# Editing a nanobody against a cofactor biosynthesis protein

The target was a dinitrogenase iron-molybdenum cofactor biosynthesis protein from Bacteroidota, possibly a single domain of it. Its binding site was largely helical, bordered by a strand and a loop.

Target sequence: MKVLIAAKSEGWDAMVSDRFGRAPGFSVYNTETNKLEWHSNTENLKAEHGVGIQAAQIAASHQAELVITGGNFGPKASEVLQKTGAKLVDYAGDITVKAAIEKFVK

Starting nanobody: QVQLVETGGGLVQPGGSLKLSCAASGSTFTLDFMGWYRQAPGKQRELVATMLVDLTFYSEDSVKGRFTISRDNAKNTVYLQMNSLKPEDTAVYYCNAYNGRDGGKYYWGQGTQVTVSS

Structure prediction before any mutation:
């Protein structure tokens, strides 16, 4: 399965981002290959509004079944993500991408 | 190289209609999502509507019931049917698209002007 994590930077040791739509990027974890792939979000941040929706669509385009953020998703992003059937983990806290995967991916 | 070209903007009276089109050229694959943003003078760019390749979509509350997004996946083209236009819809409308291959890439068009005025 695919897991998308809002993250402050690339890599296993990067911290989970509190902001979903305005995260610096997303780490996409594949549970079958154990590979972590980085997707920068900096181009999406040009818009003041709608960044949460676009971030949710990035998760959907990667077929993420689990989406993790350190804070909240916001109501608009949550609406889009719920339509995809993904499981949502908000308020994951101030932890690493590795720790979030270990805690929430079973 | 993928390029997005918007067409269909113009001047229209309040209550009127316009249909915007955005074609992606230079792509050999279907874009994962395509959508529309707008930017009014002195304001920041905001999402209007967006659509995934499976045709699931989202639109902002301020345009629900008035604007309809659609796309033709075979042509890599997204449309915005705008009905019941209001002066507050006046903006430059930008096409946006995303390809998730190879770490993901965003594309932005140059924009098309929509002006709603008496």
């Amino acid at each position: 399965m695919k897991v998308l994590i809002a993250a402050k930077s690339e890599g296993w040791d990067a911290m989970v981002s509190d902001r979903f739509g305005r995260a610096p990027g997303f780490s996409v974890y594949n549970t079958e290959t154990n590979k972590l792939e980085w997707h920068s979000n900096t181009e999406n941040l040009k818009a003041e509004h709608g960044v949460g929706i676009q971030a949710a669509q990035i998760a959907a385009s990667h077929q993420a079944e689990l989406v993790i953020t350190g804070g909240n998703f916001g109501p608009k992003a949550s609406e889009v993500l719920q339509k995809t059937g993904a499981k949502l983990v908000d308020y994951a806290g101030d932890i690493t991408v590795k720790a979030a995967i270990e805690k929430f991916v079973k | 190289q993928v390029q997005l070209v918007e067409t269909g903007g113009g001047l229209v009276q309040p209550g009127g209609s316009l249909k915007l089109s955005c074609a992606a050229s230079g792509s050999t694959f279907t874009l994962d999502f395509m959508g529309w943003y707008r930017q009014a003078p002195g304001k920041q760019r905001e999402l209007v509507a967006t659509m995934l390749v499976d045709l699931t979509f989202y639109s902002e509350d301020s345009v629900k019931g008035r604007f309809t997004i659609s796309r033709d996946n075979a042509k890599n083209t997204v449309y915005l049917q705008m009905n019941s236009l209001k002066p507050e819809d006046t903006a430059v409308y930008y096409c946006n698209a995303y390809n998730g291959r190879d770490g993901g890439k965003y594309y932005w068009g140059q924009g098309t002007q929509v002006t709603v005025s008496s």

Numbering runs sequentially along each chain rather than following an antibody scheme, and residues belong to the binder unless assigned to the target. All structures and binding effects were computed and would need confirming by experiment. Each variant was built from, and compared with, the baseline, the best design so far.

## 1. G103→K

In CDR3, G103 hydrogen-bonded through its backbone to target H39. The predicted bottom line on G103→K was unchanged binding. Lysine kept that bond, which needs no particular side chain, although D61 lost its salt bridge to target K76. The baseline stood.

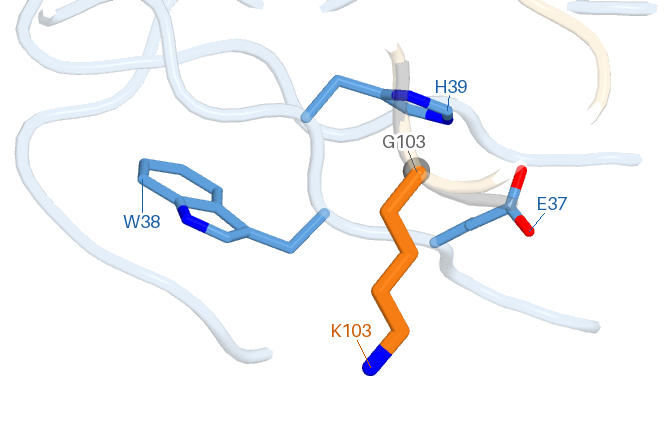
G103→K beside target E37, W38 and H39, with the old side chain gray, the new one orange and target residues blue. Here and below, any dashes link polar atoms that lie close in one sampled model; some don't hold up in repeat predictions, and the text doesn't count them.

## 2. F33→T and L52→S

F33 in CDR1 lay against target Q54, Q57 and I58, and L52 in CDR2 against target Q57. Predicted affinity after both edits stood about level with the baseline, which was retained. The smaller side chains touched less, but new hydrogen bonds from T50 and T56 may have compensated.

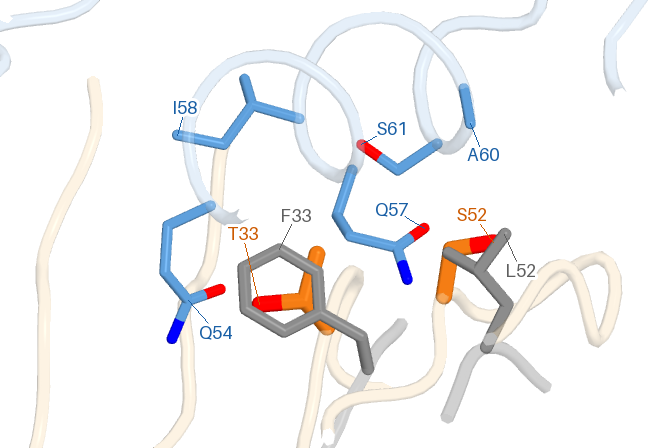
F33→T and L52→S with target Q54, Q57, I58, A60 and S61.

## 3. T50→S

T50 in CDR2 touched and hydrogen-bonded to target Q57. With T50→S, the binder was expected to bind much as before. Serine preserved the hydroxyl and its bond, suggesting that threonine's methyl group was dispensable. The baseline stayed.

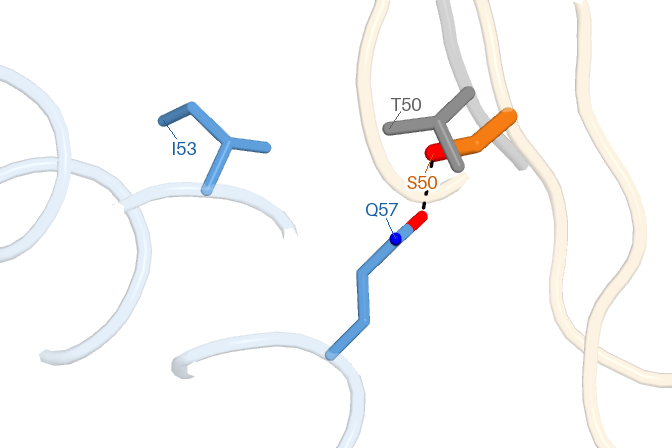
T50→S with target I53 and Q57.

## 4. N99→G and G100→D

In CDR3, N99 had no stable contact and G100 grazed target H39 and H62. Carrying both edits, the binder was predicted to attach less firmly. It could not be placed reliably, so contacts offered no explanation, and the variant was dropped.

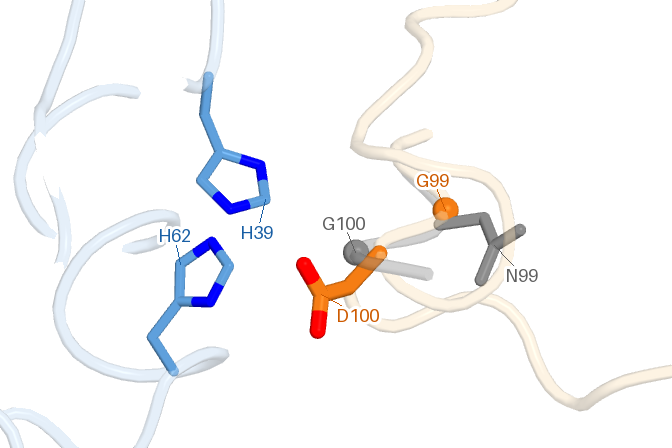
N99→G and G100→D with target H39 and H62.

## 5. G103→S

This edit again replaced the glycine whose backbone bonded to target H39. The computed bottom line was essentially unaffected binding. Serine only brushed target H39 and S40, while framework Q44 gained a hydrogen bond to target H49. Position 103 appeared tolerant, and the baseline remained.

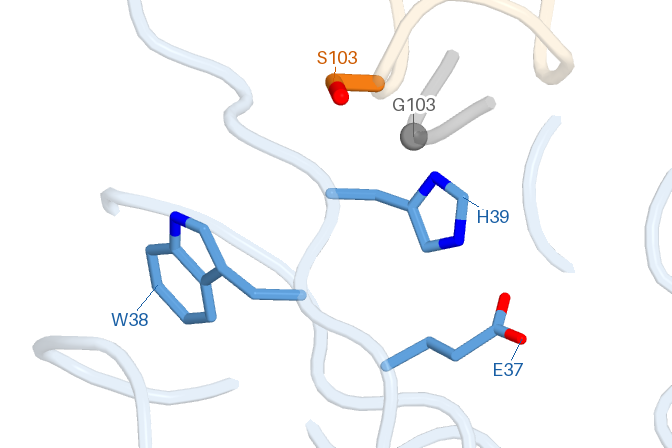
G103→S with target E37, W38 and H39.

## 6. T56→I and G100→V

T56 in CDR2 lacked a stable contact, and G100 skimmed target H39 and H62. Predicted affinity after these edits stood above the baseline, and both were carried forward. In a shifted pose, V100 rested against target S61 and H62, while I56 just reached target K83. Added nonpolar surface probably helped, though neither edit was tested alone.

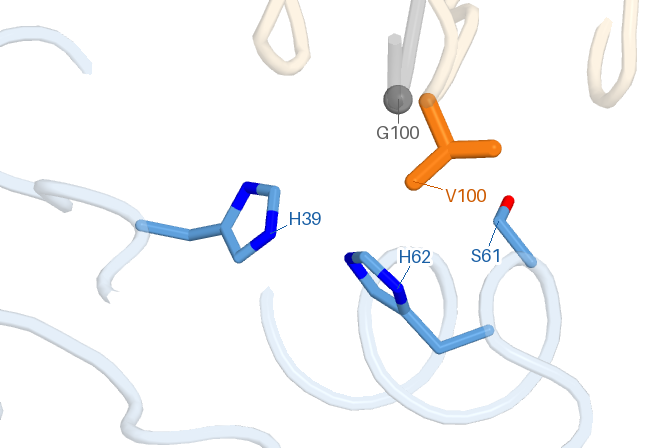
G100→V with target H39, S61 and H62.

## 7. Y58→T and Y106→R

Y58 in CDR2 covered target I53 and V80. Y106 in CDR3 touched target N44 and Q54, bonding to the latter's backbone. With both replaced, the binder was expected to bind less avidly. The pose moved, T58 scarcely reached target I53, and R106 offered only a hydrogen bond to target Q54. Lost packing was the likely cost, and neither edit was kept.

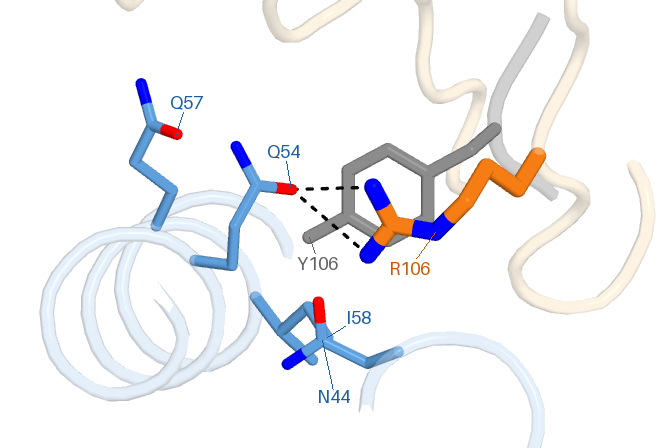
Y106→R with target N44, Q54, Q57 and I58.

## 8. F57→I and Y98→S

F57 in CDR2 touched target A56, Q57, A60 and V80, and its backbone bonded to target K83. Y98 in CDR3 leaned on target I58 and S61. Carrying these edits, the binder was predicted to attach far less firmly, and they were discarded. No dependable pose emerged, perhaps because two broad aromatic surfaces had gone together.

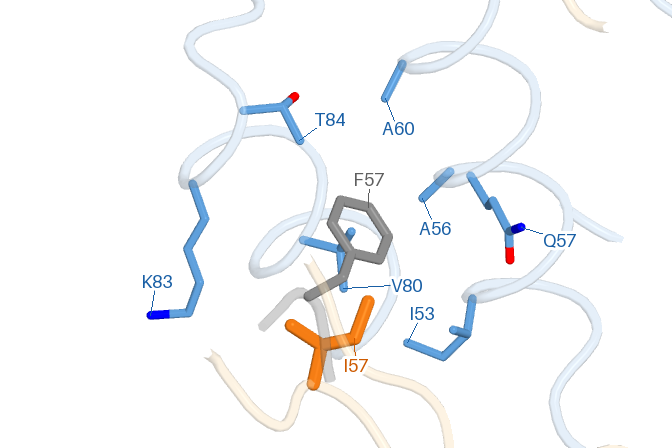
F57→I with target residues including A56, Q57, A60, V80 and K83.

## 9. D54→N and G104→S

Neither D54 in CDR2 nor G104 in CDR3 had a lasting contact in the baseline. The predicted bottom line was improved binding, so this variant became the baseline. The pose shifted and S104 touched and hydrogen-bonded to target H39, while N54 remained unengaged. A small polar group suits a histidine partner, but removing aspartate's charge could also have contributed.

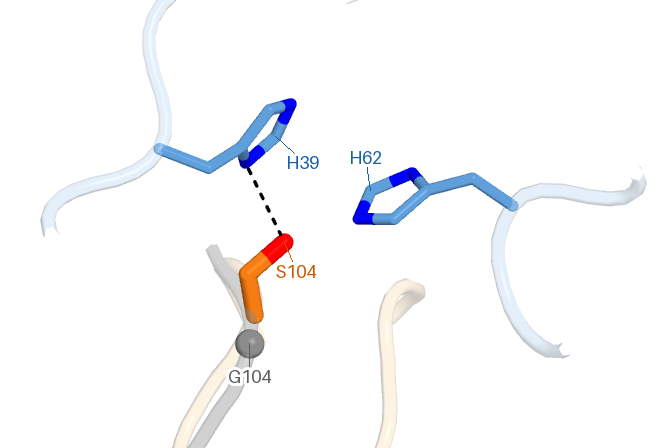
G104→S with target H39 and H62.

## 10. Y58→R and Y98→E

Y58 lay on target I53 and V80, while Y98 met target I58 and S61 and hydrogen-bonded to target H62. Computed affinity after these edits stood far below the baseline, which was kept. The binding geometry was uncertain, but charged groups plausibly made poor partners for the nonpolar patches the rings had covered.

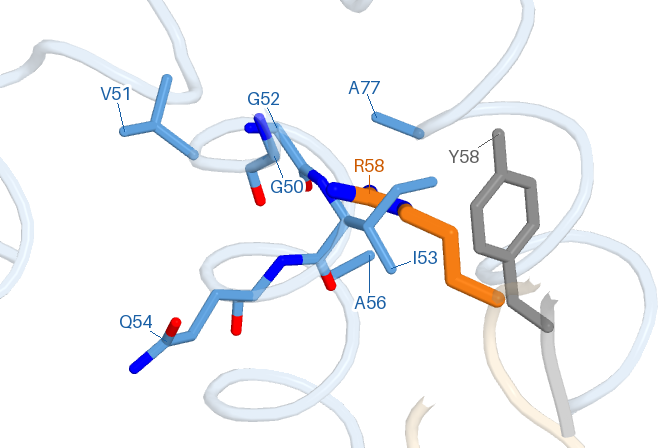
Y58→R, laid onto the earlier design's pose, with target residues including I53, Q54, A56 and A77.

## 11. T50→D and M51→G

T50 hydrogen-bonded to target Q57, which its CDR2 neighbor M51 only grazed. With these edits, the binder was expected to bind less avidly, and neither was adopted. D50 touched target Q57 without bonding, and F57 and Y58 each lost a contact. Either the missing hydroxyl or a glycine-loosened CDR2 could have been responsible.

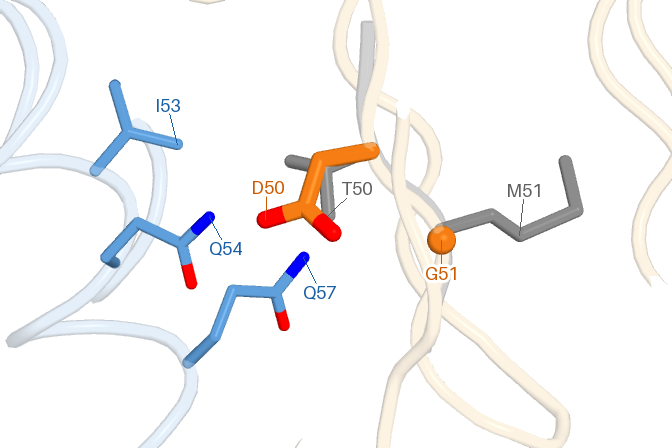
T50→D and M51→G with target I53, Q54 and Q57.

## 12. D32→N

D32 in CDR1 sat against target S61. Carrying D32→N, the binder was predicted to attach less firmly, so aspartate stayed. Asparagine kept the contact, but the pose shifted and F33 traded target I58 for target A60. The local contacts did not explain this sensitivity.

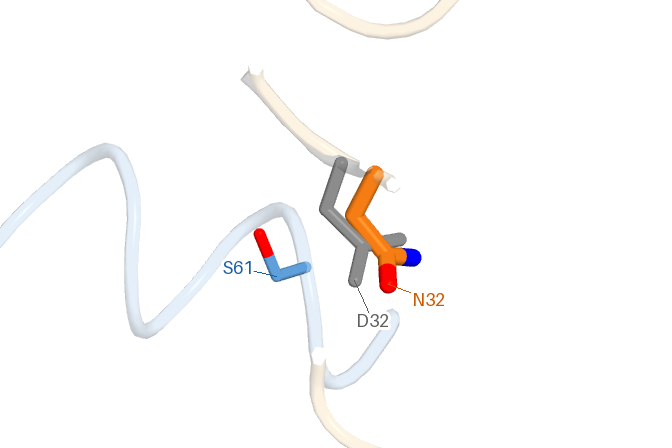
D32→N with target S61.

## 13. N96→G

N96 in CDR3 made only glancing contact with target Q54. The modelled bottom line on N96→G was poorer binding, and the baseline held. Glycine had no stable contact, and F33, L47 and L52 lost partners while other contacts formed. Asparagine may have helped support the binding surface.

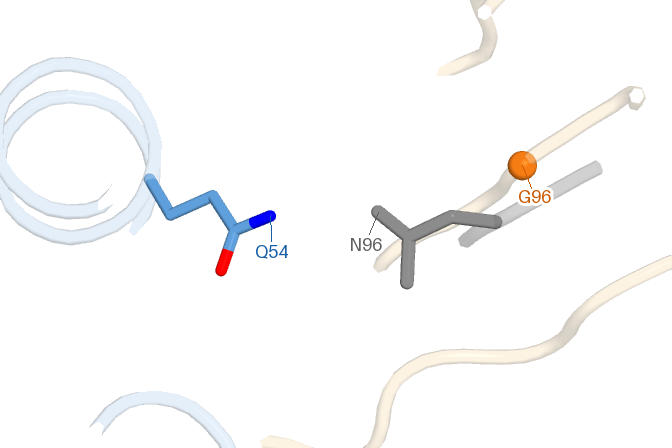
N96→G with target Q54.

## 14. Y106→L

Y106 spread across target E43, N44, Q54 and I58. Predicted affinity after Y106→L stood far above the baseline, and the edit was carried forward. Leucine retained contact with target N44 and Q54 and added a backbone hydrogen bond to target N44, while framework W108 reached target A47. The smaller side chain probably let this stretch settle closer to the target.

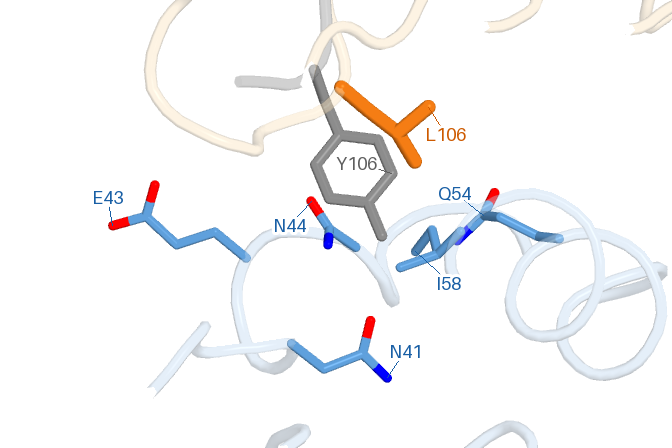
Y106→L with target N41, E43, N44, Q54 and I58.

## 15. T50→F and L106→I

T50 hydrogen-bonded to target Q57, and L106 engaged target N44 and Q54. With both edits, the binder was expected to bind far less avidly, and the baseline stood. I106 preserved leucine's contacts and added target I58. F50 reached target V80 but could not make the hydroxyl's bond, and the pose moved. Its bulk was a plausible, though unisolated, cause.

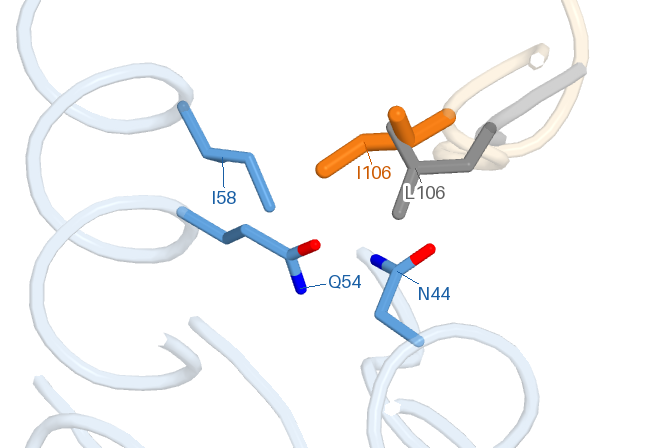
L106→I with target N44, Q54 and I58.

## 16. Y98→T and L106→H

Y98 engaged target I58, S61 and H62, and L106 target N44 and Q54. Carrying these edits, the binder was predicted to attach much less firmly. In an altered pose, T98 merely brushed target S61 and H106 had no stable partner. Two CDR3 anchors had apparently been lost, and the variant was set aside.

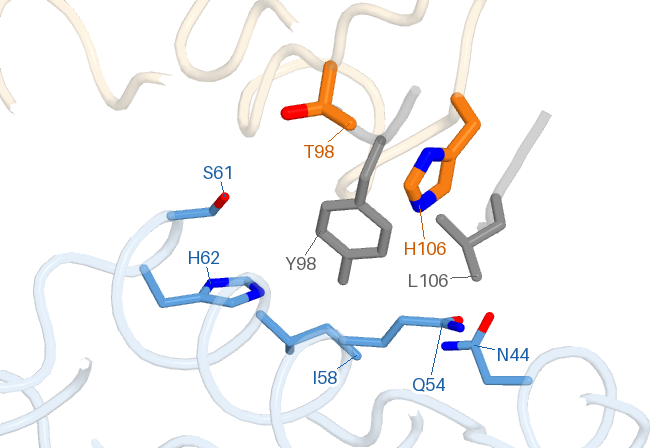
Y98→T and L106→H with target N44, Q54, I58, S61 and H62.

## 17. D32→G and Y58→F

D32 touched target S61, and Y58 target I53 and V80. The predicted bottom line was much poorer binding, leaving the baseline in place. G32 hardly met target S61, F58 kept only target I53, and Y37 and F57 lost hydrogen bonds. Since even D32→N had been unfavorable, tyrosine's missing hydroxyl could not be singled out.

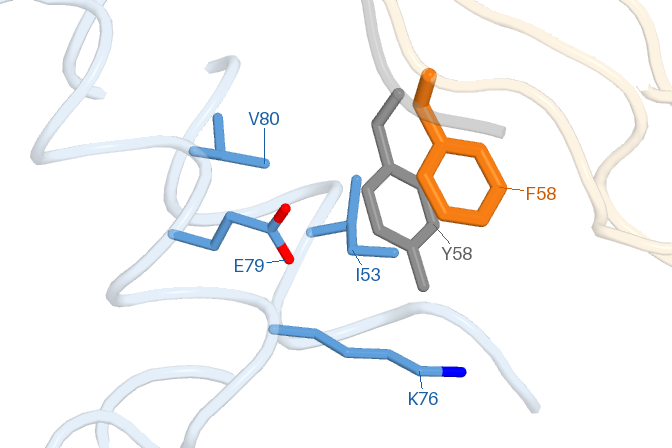
Y58→F with target I53, K76, E79 and V80.

## 18. S104→N and L106→Y

S104 hydrogen-bonded to target H39, and L106 contacted target N44 and Q54. Computed affinity after these edits stood far below the baseline, so both were dropped. N104 preserved serine's contacts, but the backbone bond to target N44 vanished, as did W108's contact with target A47. This mirrored variant 14, pointing to the restored tyrosine.

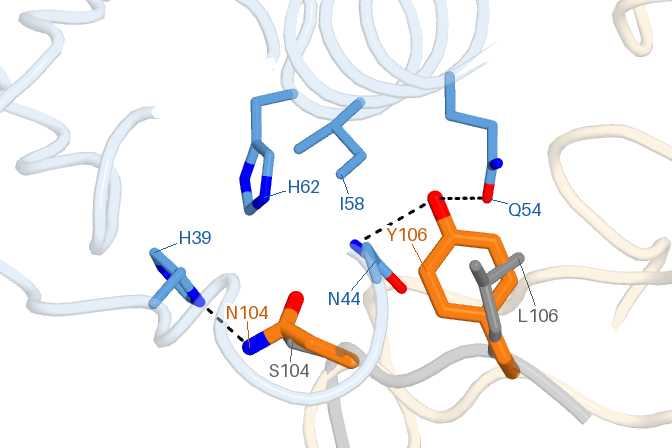
S104→N and L106→Y with target H39, N44, Q54, I58 and H62.

## 19. Y58→I and Y98→T

Y58 covered target I53 and V80, and Y98 engaged target I58, S61 and H62. With both edits, the binder was expected to bind far less avidly, and neither was kept. No reliable pose was found. Short, branched side chains probably could not span the same surfaces.

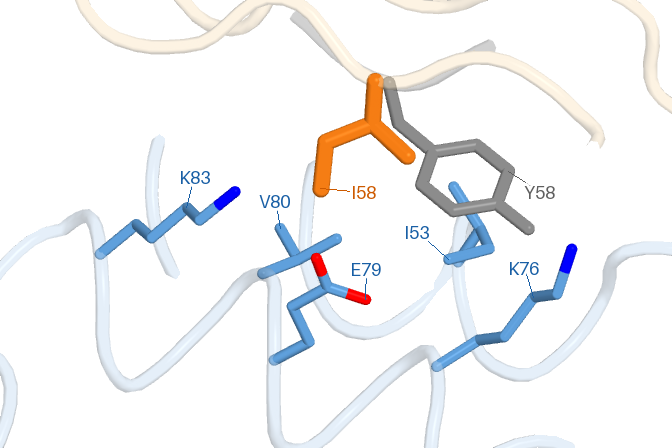
Y58→I with target I53, K76, E79, V80 and K83.

## What the target wants from a binder

The best design was variant 14, carrying T56→I, G100→V, D54→N, G104→S and Y106→L. Its predicted binding was far better than at the start, with a confidently modelled interface.

Final nanobody: QVQLVETGGGLVQPGGSLKLSCAASGSTFTLDFMGWYRQAPGKQRELVATMLVNLIFYSEDSVKGRFTISRDNAKNTVYLQMNSLKPEDTAVYYCNAYNVRDGSKLYWGQGTQVTVSS

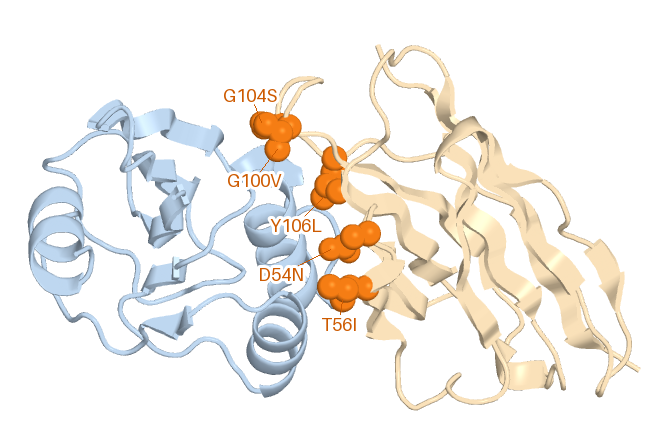
The final complex, with the target pale blue, the binder pale orange and side chains differing from the start as orange spheres.

The predictions favored tyrosine at 58, over target I53 and V80, and at 98, against target I58, S61 and H62, although neither was edited alone. The clearest preference was leucine over tyrosine at 106, beside target N44 and Q54. Around these, the favored design had a small hydroxyl side chain at 50 for target Q57, serine at 104 for target H39, and nonpolar side chains at 56 and 100 for target K83/T84 and S61/H62, respectively. The framework contributed too, with Y37 hydrogen-bonding to target Q54 and E60 forming a salt bridge with target K76.

The predictions argued against replacing D32 or stripping the side chain from N96. Less directly, because the edits came in pairs, they disfavored bulk or charge at 50, losing the ring at 57, and short or charged side chains at 58 and 98.